The target is a BolA family transcriptional regulator from DPANN archaea, possibly just one domain of it, and the binder is an antibody Fv. All structures and effects on binding described here are computed, not measured, and may be mistaken.

Target sequence: MKFTDQIKQKIELALPGAEVNVLDQSSEHQEHNPVGAHIEVQITYSGFAKKSLLEQHQMIYKILQEEMKEQIHALKIKSKIE

Starting heavy and light chains, each numbered sequentially: VH: QVQLVQSGAEVKKPGESVKVSCKASGYTFALYFMHWVRQAPGQGLEWMGWIMPGFGRTQYNEKFKGRVTITADKSTSTAYMELSSLRSEDTAVYYCAREEEGLAYWGQGTTVTVSS VL: DIQMTQSPSSLSASVGDRVTITCKASQNISDFLAWYQQKPGKAPKLLISSASSLQSGVPSRFSGSGSGTDFTLTISSLQPEDFATYFCQQGFSTTLTFGQGTKVEIK

The target's site runs from a loop (K50, K51, S52) along a helical surface that mixes hydrophobic L53, L54, Y61 and M68 with polar E55, Q58, K62 and Q65.

## Mutant 1

Heavy-chain L31 contacts target Q58 and Q65, heavy-chain F33 lies against L54, Q58 and Y61, and light-chain T94 meets L53 and L54. What happens with heavy-chain L31R and F33L plus light-chain T94G?

Prediction: This is a far poorer predicted binder, with no reliable pose. Trimming both side chains beside target L54 may cost hydrophobic contact.

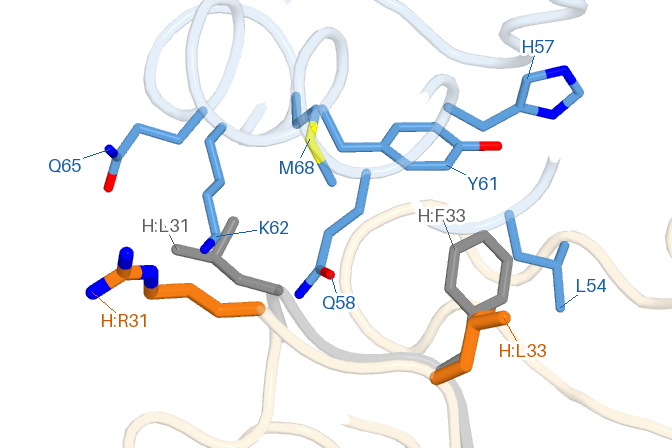
Heavy-chain L31R and F33L overlaid on the earlier pose near target L54, Q58 and Q65, with old side chains gray, new ones orange and target residues blue. The close-ups each come from a single predicted structure, whose polar contacts are dashed; only those that persist from model to model count as bonds in the text.

## Mutant 2

Light-chain D31 grazes target K50, and light-chain F32 rests on K50, K51 and S52. How do D31E and F32Y fare?

Prediction: Predicted binding is improved, and both replacements are carried forward. E31 forms a salt bridge with target K50, probably thanks to its longer reach, while Y32 keeps the loop contacts.

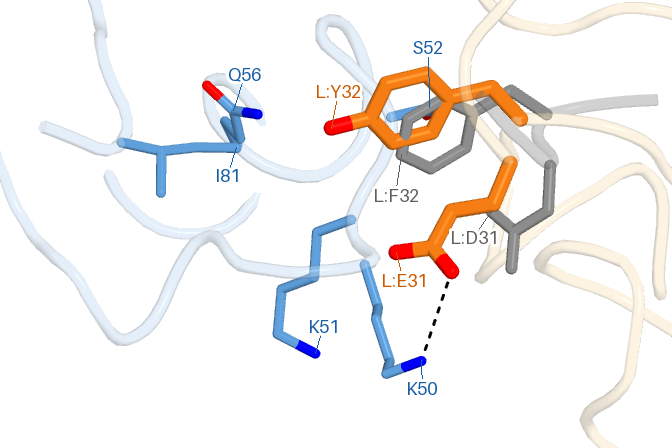
Light-chain D31E and F32Y beside target K50, K51 and S52.

## Mutant 3

Heavy-chain F33 now covers target L54, H57, Q58 and Y61, and heavy-chain M52 touches Y61. What do F33V and M52I do?

Prediction: Predicted affinity decreases sharply from the best design so far. No dependable pose emerges; these short, branched side chains may fit the helix poorly.

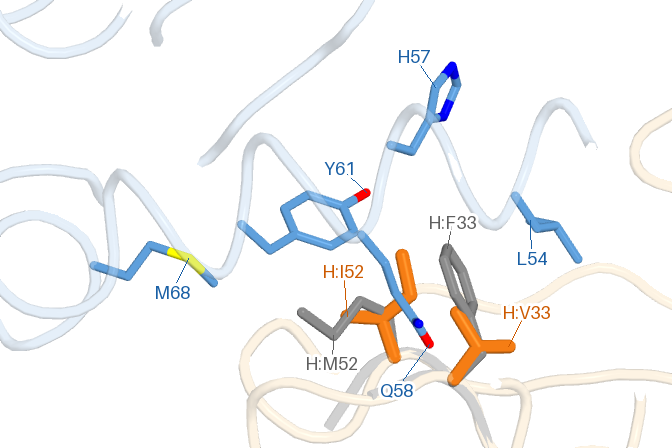
Heavy-chain F33V and M52I near target L54, Q58 and Y61.

## Mutant 4

In the heavy chain, L31 touches target Y61, K62, Q65 and M68, Y32 touches Q58 and K62, and M52 touches Y61. What follows from L31I, Y32F and M52F?

Prediction: The combination is computed to be unfavorable. I31 retains only target K62, F32 only Q58, and F52 stays on Y61. Thinner helix coverage may outweigh contacts gained elsewhere.

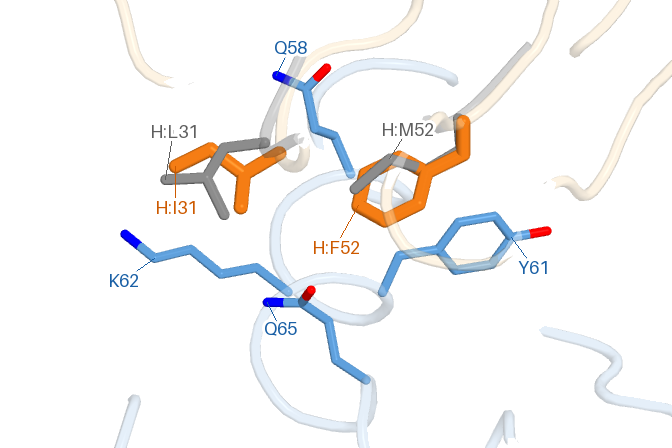
Heavy-chain L31I and M52F near target Y61, K62 and Q65, with the old binder overlaid on the new pose.

## Mutant 5

Target Y61 packs against heavy-chain F33 and hydrogen-bonds with heavy-chain R57. What is the effect of F33L and R57K?

Prediction: Predicted binding is greatly reduced, and the pose becomes uncertain. Leucine lacks the flat ring and lysine the guanidinium group; either loss could matter.

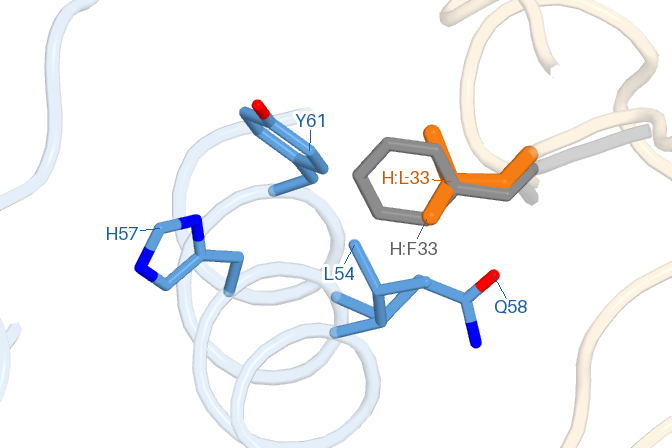
Heavy-chain F33L near target L54, H57, Q58 and Y61.

## Mutant 6

Heavy-chain Y32 contacts target Q58 and K62, heavy-chain H35 brushes L54, and heavy-chain M52 meets Y61. How about Y32Q, H35I and M52S?

Prediction: The set is predicted to be strongly deleterious. Q32 hydrogen-bonds to target Q58, I35 packs against L54, and S52 still touches Y61. Neighboring binder residues lose target H57, M68 and I72, but the contacts do not readily explain so large a drop.

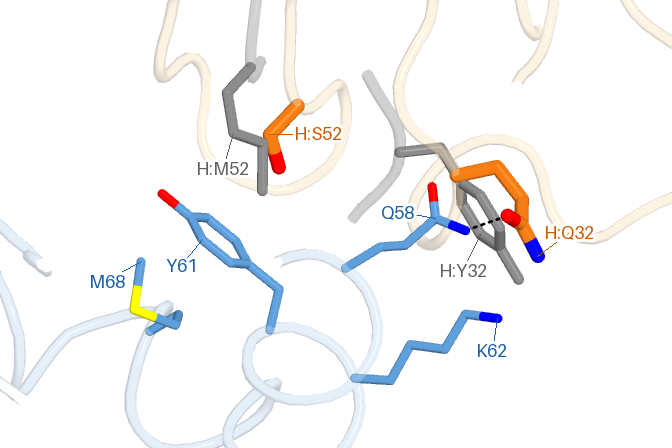
Heavy-chain Y32Q and M52S near target Q58, Y61 and K62.

## Mutant 7

Heavy-chain Y32 sits on target Q58 and K62, light-chain Y32 on the loop, and light-chain S50 hydrogen-bonds to the K50 backbone. What comes of heavy-chain Y32G with light-chain Y32W and S50G?

Prediction: Predicted affinity decreases steeply, leaving no trustworthy pose. The glycines give up side-chain contacts, and tryptophan may crowd the loop.

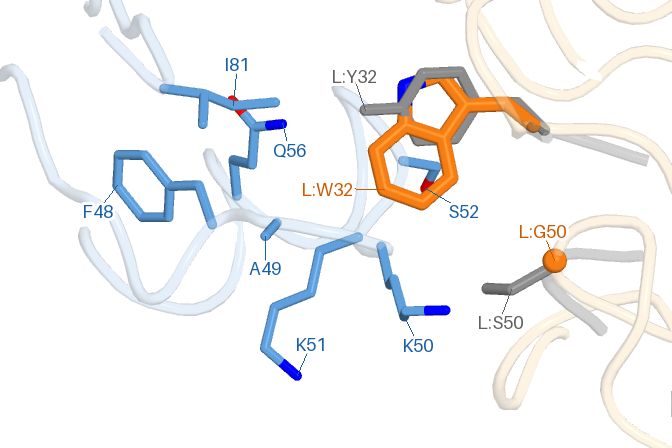
Light-chain Y32W and S50G beside target K50, K51 and S52.

## Mutant 8

Heavy-chain W50 and E99 both touch target L54, E99 lies near the like-charged E55, and heavy-chain E100 skims E55 and Q58. What do W50Y, E99K and E100T bring?

Prediction: They are computed to be highly unfavorable, with no convincing pose. Any relief of charge repulsion may be outweighed by disturbed packing around target L54.

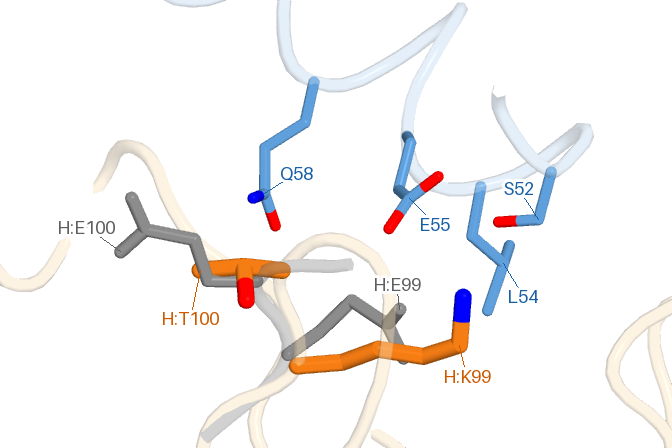
Heavy-chain E99K and E100T overlaid on the earlier pose near target L54, E55 and Q58.

## Mutant 9

Heavy-chain F55 spans target Y61, M68 and I72 through L75, while light-chain G91 barely reaches S52 and L53. How does the binder respond to F55I and G91A?

Prediction: It is a poorer predicted binder. I55 keeps only target Y61 and M68, and A91 remains marginal, so losing the broad ring is the likelier cause.

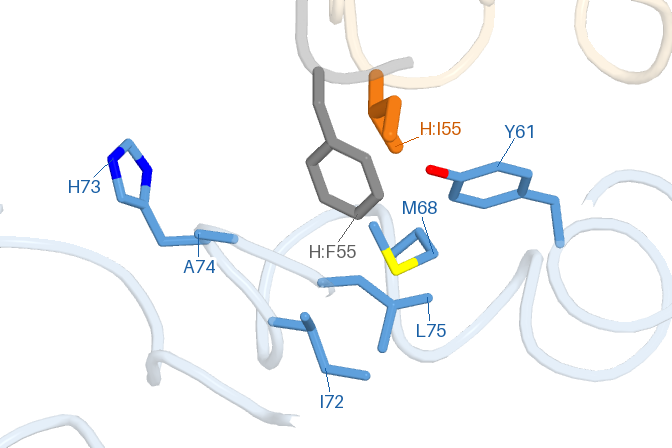
Heavy-chain F55I near target Y61, M68, I72 and L75.

## Mutant 10

Heavy-chain F33 lies on the target helix, with heavy-chain H35 just reaching L54 and heavy-chain G54 just reaching M68. What results from F33W, H35R and G54P?

Prediction: Predicted binding is severely reduced, and no clear pose remains. Added bulk, a charge beside target L54 or a stiffened binder loop could each be responsible.

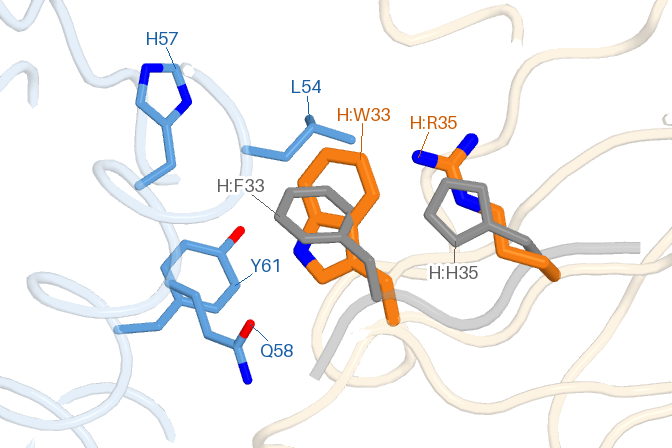
Heavy-chain F33W and H35R near target L54, Q58 and Y61.

## Mutant 11

Heavy-chain Y32 contacts target Q58 and K62, and heavy-chain W50 contacts L54. What happens when the rings change through Y32F and W50Y?

Prediction: This mutant is a much poorer predicted binder, without a reliable pose. Mutant 4 keeps a pose with Y32F, whereas both W50Y mutants lose theirs, suggesting that target L54 suits the larger indole.

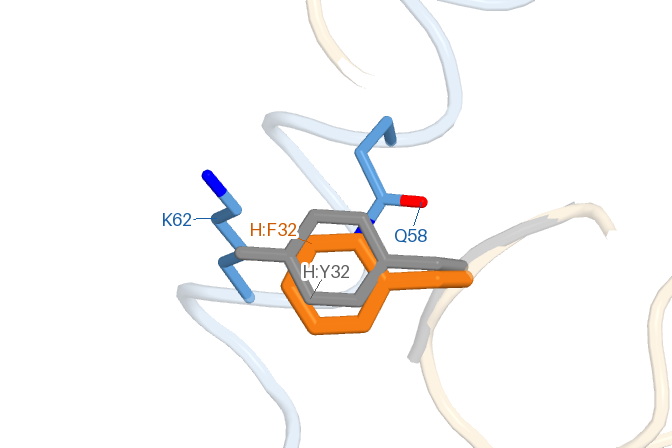
Heavy-chain Y32F beside target Q58 and K62.

## Mutant 12

Heavy-chain F33 and R57 both engage target Y61, and light-chain E31 pairs with K50. Where do heavy-chain F33Y and R57A with light-chain E31D lead?

Prediction: Predicted affinity decreases greatly, and the pose is unresolved. Alanine cannot make arginine's hydrogen bond, aspartate may fall short of target K50, and the added hydroxyl may not fit.

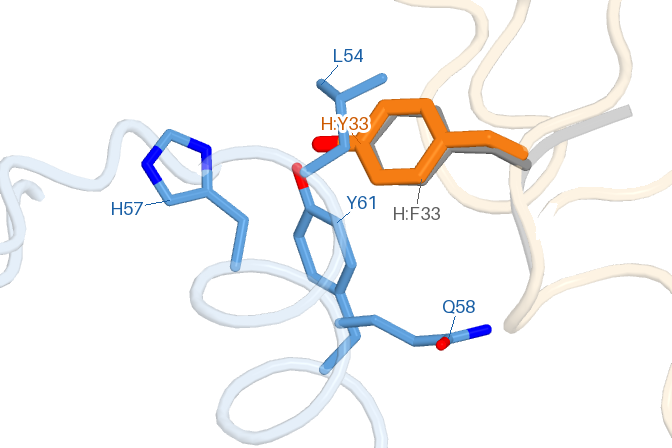
Heavy-chain F33Y near target L54, H57, Q58 and Y61.

## Mutant 13

Heavy-chain F33 and E99 both contact target L54 and Q58, while heavy-chain R57 bonds to Y61. How do F33L, R57S and E99Y turn out?

Prediction: They are predicted to be very deleterious, giving no credible pose. Every F33 replacement so far shares this result, which implicates the phenylalanine, although it never changes alone.

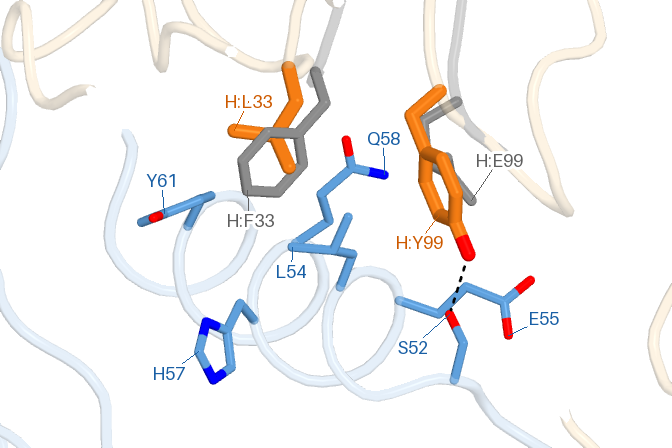
Heavy-chain F33L and E99Y near target L54, E55, Q58 and Y61.

## Mutant 14

Heavy-chain L31, F55 and R57 all meet target Y61, and the first two also reach M68. What is expected of L31M, F55L and R57G?

Prediction: Predicted binding is heavily reduced, with the pose left undefined. Removing both a ring and a hydrogen bond may leave target Y61 poorly held.

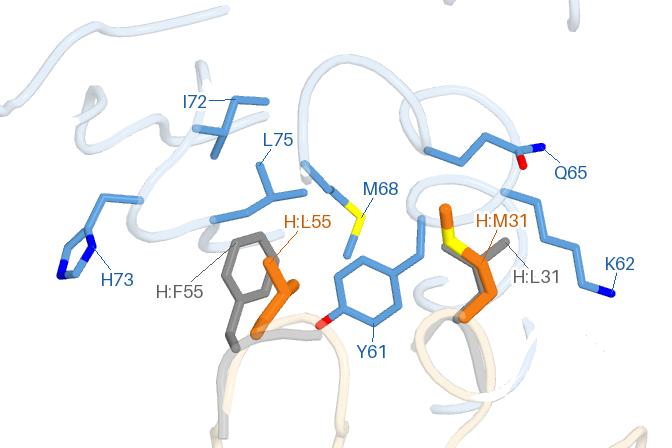
Heavy-chain L31M and F55L overlaid on the earlier pose near target Y61, Q65 and M68.

## Mutant 15

Heavy-chain L31 and Y32 together cover the target helix from Q58 to M68, and light-chain Y32 covers the loop. What about heavy-chain L31T and Y32L with light-chain Y32G?

Prediction: The set is predicted to be roughly neutral and is not kept. The heavy-chain positions retain their partners except target M68, while light-chain G32 makes no lasting contact. Neither tyrosine ring appears essential.

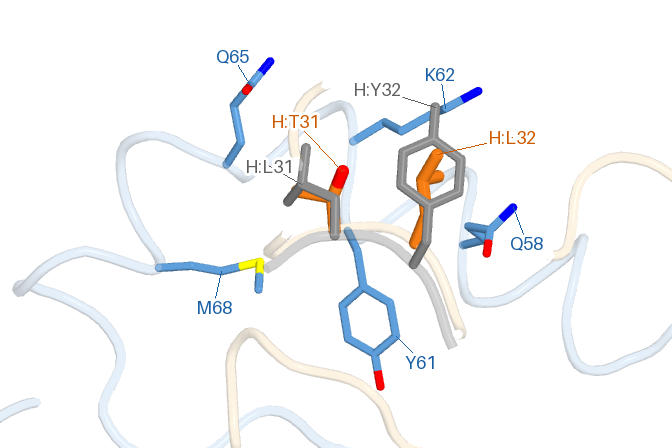
Heavy-chain L31T and Y32L near target Q58, Y61, K62 and Q65.

## Mutant 16

Heavy-chain L31 touches target Y61, K62, Q65 and M68, heavy-chain M52 touches Y61, and light-chain Y32 touches the loop. What do heavy-chain L31N and M52Y plus light-chain Y32F do?

Prediction: Predicted affinity increases, making this the best design so far. N31 and Y52 both hydrogen-bond to target Q65, and Y52 also packs on Y61 and bonds to the K62 backbone. F32 trades target K50 for I81. The new polar contacts plausibly help, though no replacement is tested alone.

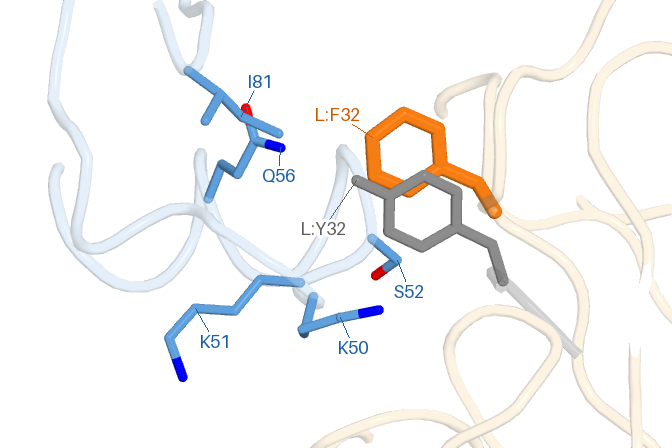
Light-chain Y32F beside target K50, K51, S52 and I81.

## Mutant 17

Heavy-chain N31 touches target K62 and bonds to Q65, while light-chain S53 grazes K50. What follows from N31D and S53L?

Prediction: Predicted binding is essentially unchanged, and neither replacement is kept. D31 adds a salt bridge to target K62 and retains the Q65 bond; L53 hardly engages. The cost of stripping water from the charges may offset their attraction.

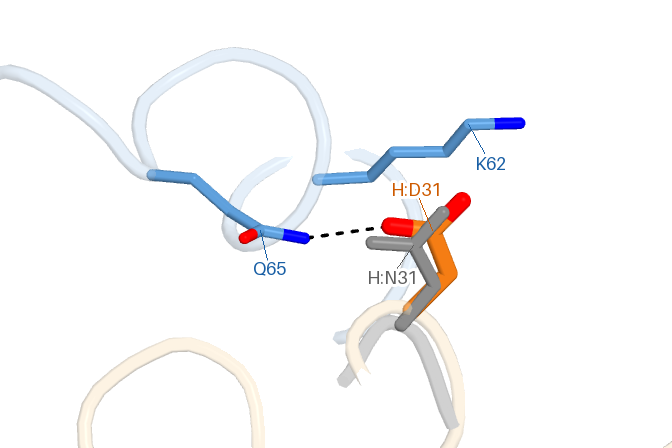
Heavy-chain N31D beside target K62 and Q65.

## Mutant 18

Heavy-chain E101 packs against the like-charged target E55 and makes a backbone hydrogen bond with it, while light-chain F32 touches K51, S52 and I81. How do E101R and F32L fare?

Prediction: The pair is computed to be favorable and is carried forward. R101 keeps the backbone bond, and L32 touches only target S52. Relieving repulsion with E55 may help, but R101 now sits near the positive K51, so the explanation is uncertain.

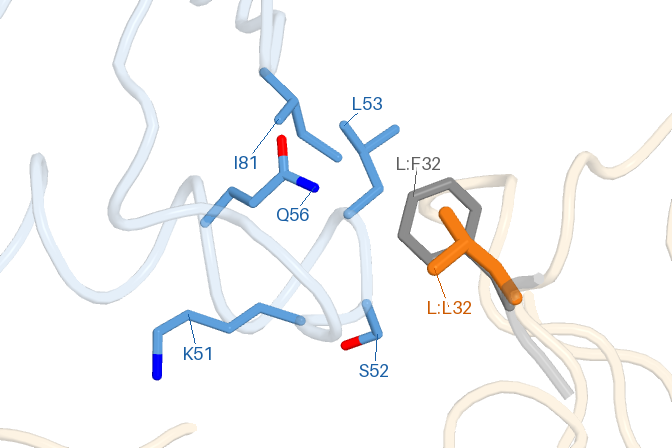
Light-chain F32L near target K51, S52 and I81.

## What this target wants

Mutant 18 is the best design overall, a far better predicted binder than the start, with a moderately confident interface. It carries heavy-chain L31N, M52Y and E101R and light-chain D31E and F32L.

Final sequences: VH: QVQLVQSGAEVKKPGESVKVSCKASGYTFANYFMHWVRQAPGQGLEWMGWIYPGFGRTQYNEKFKGRVTITADKSTSTAYMELSSLRSEDTAVYYCAREERGLAYWGQGTTVTVSS VL: DIQMTQSPSSLSASVGDRVTITCKASQNISELLAWYQQKPGKAPKLLISSASSLQSGVPSRFSGSGSGTDFTLTISSLQPEDFATYFCQQGFSTTLTFGQGTKVEIK

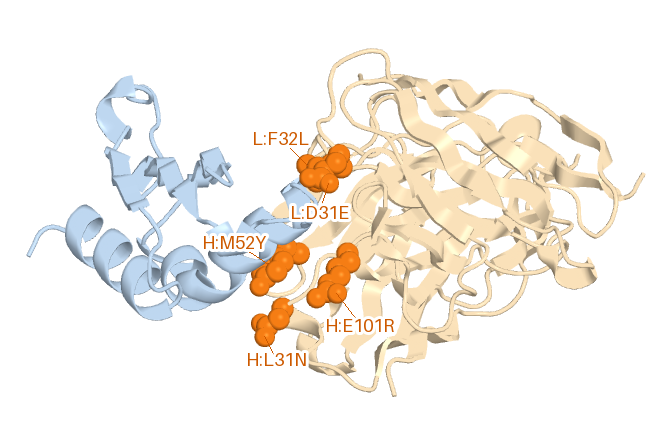
The final complex, with the target pale blue, the binder pale orange and side chains that differ from the start as orange spheres.

The predictions favor an aromatic core on the target helix: heavy-chain F33 over L54, Q58 and Y61, heavy-chain W50 on L54, and heavy-chain F55 on Y61 and M68. They also favor hydrogen-bonding side chains beside it, with heavy-chain N31 and Y52 facing Q65 and heavy-chain R57 facing Y61.

Near target E55, the preferred design has arginine in place of glutamate at heavy-chain 101. Light-chain 32, facing the loop, needs no ring. Salt bridges to the lysines look less dependable, since the one to K62 brings no computed gain and the one to K50 is absent from the final interface.

The predictions argue against resizing the core rings or replacing heavy-chain R57, even conservatively, although these lessons all come from replacements made in combination.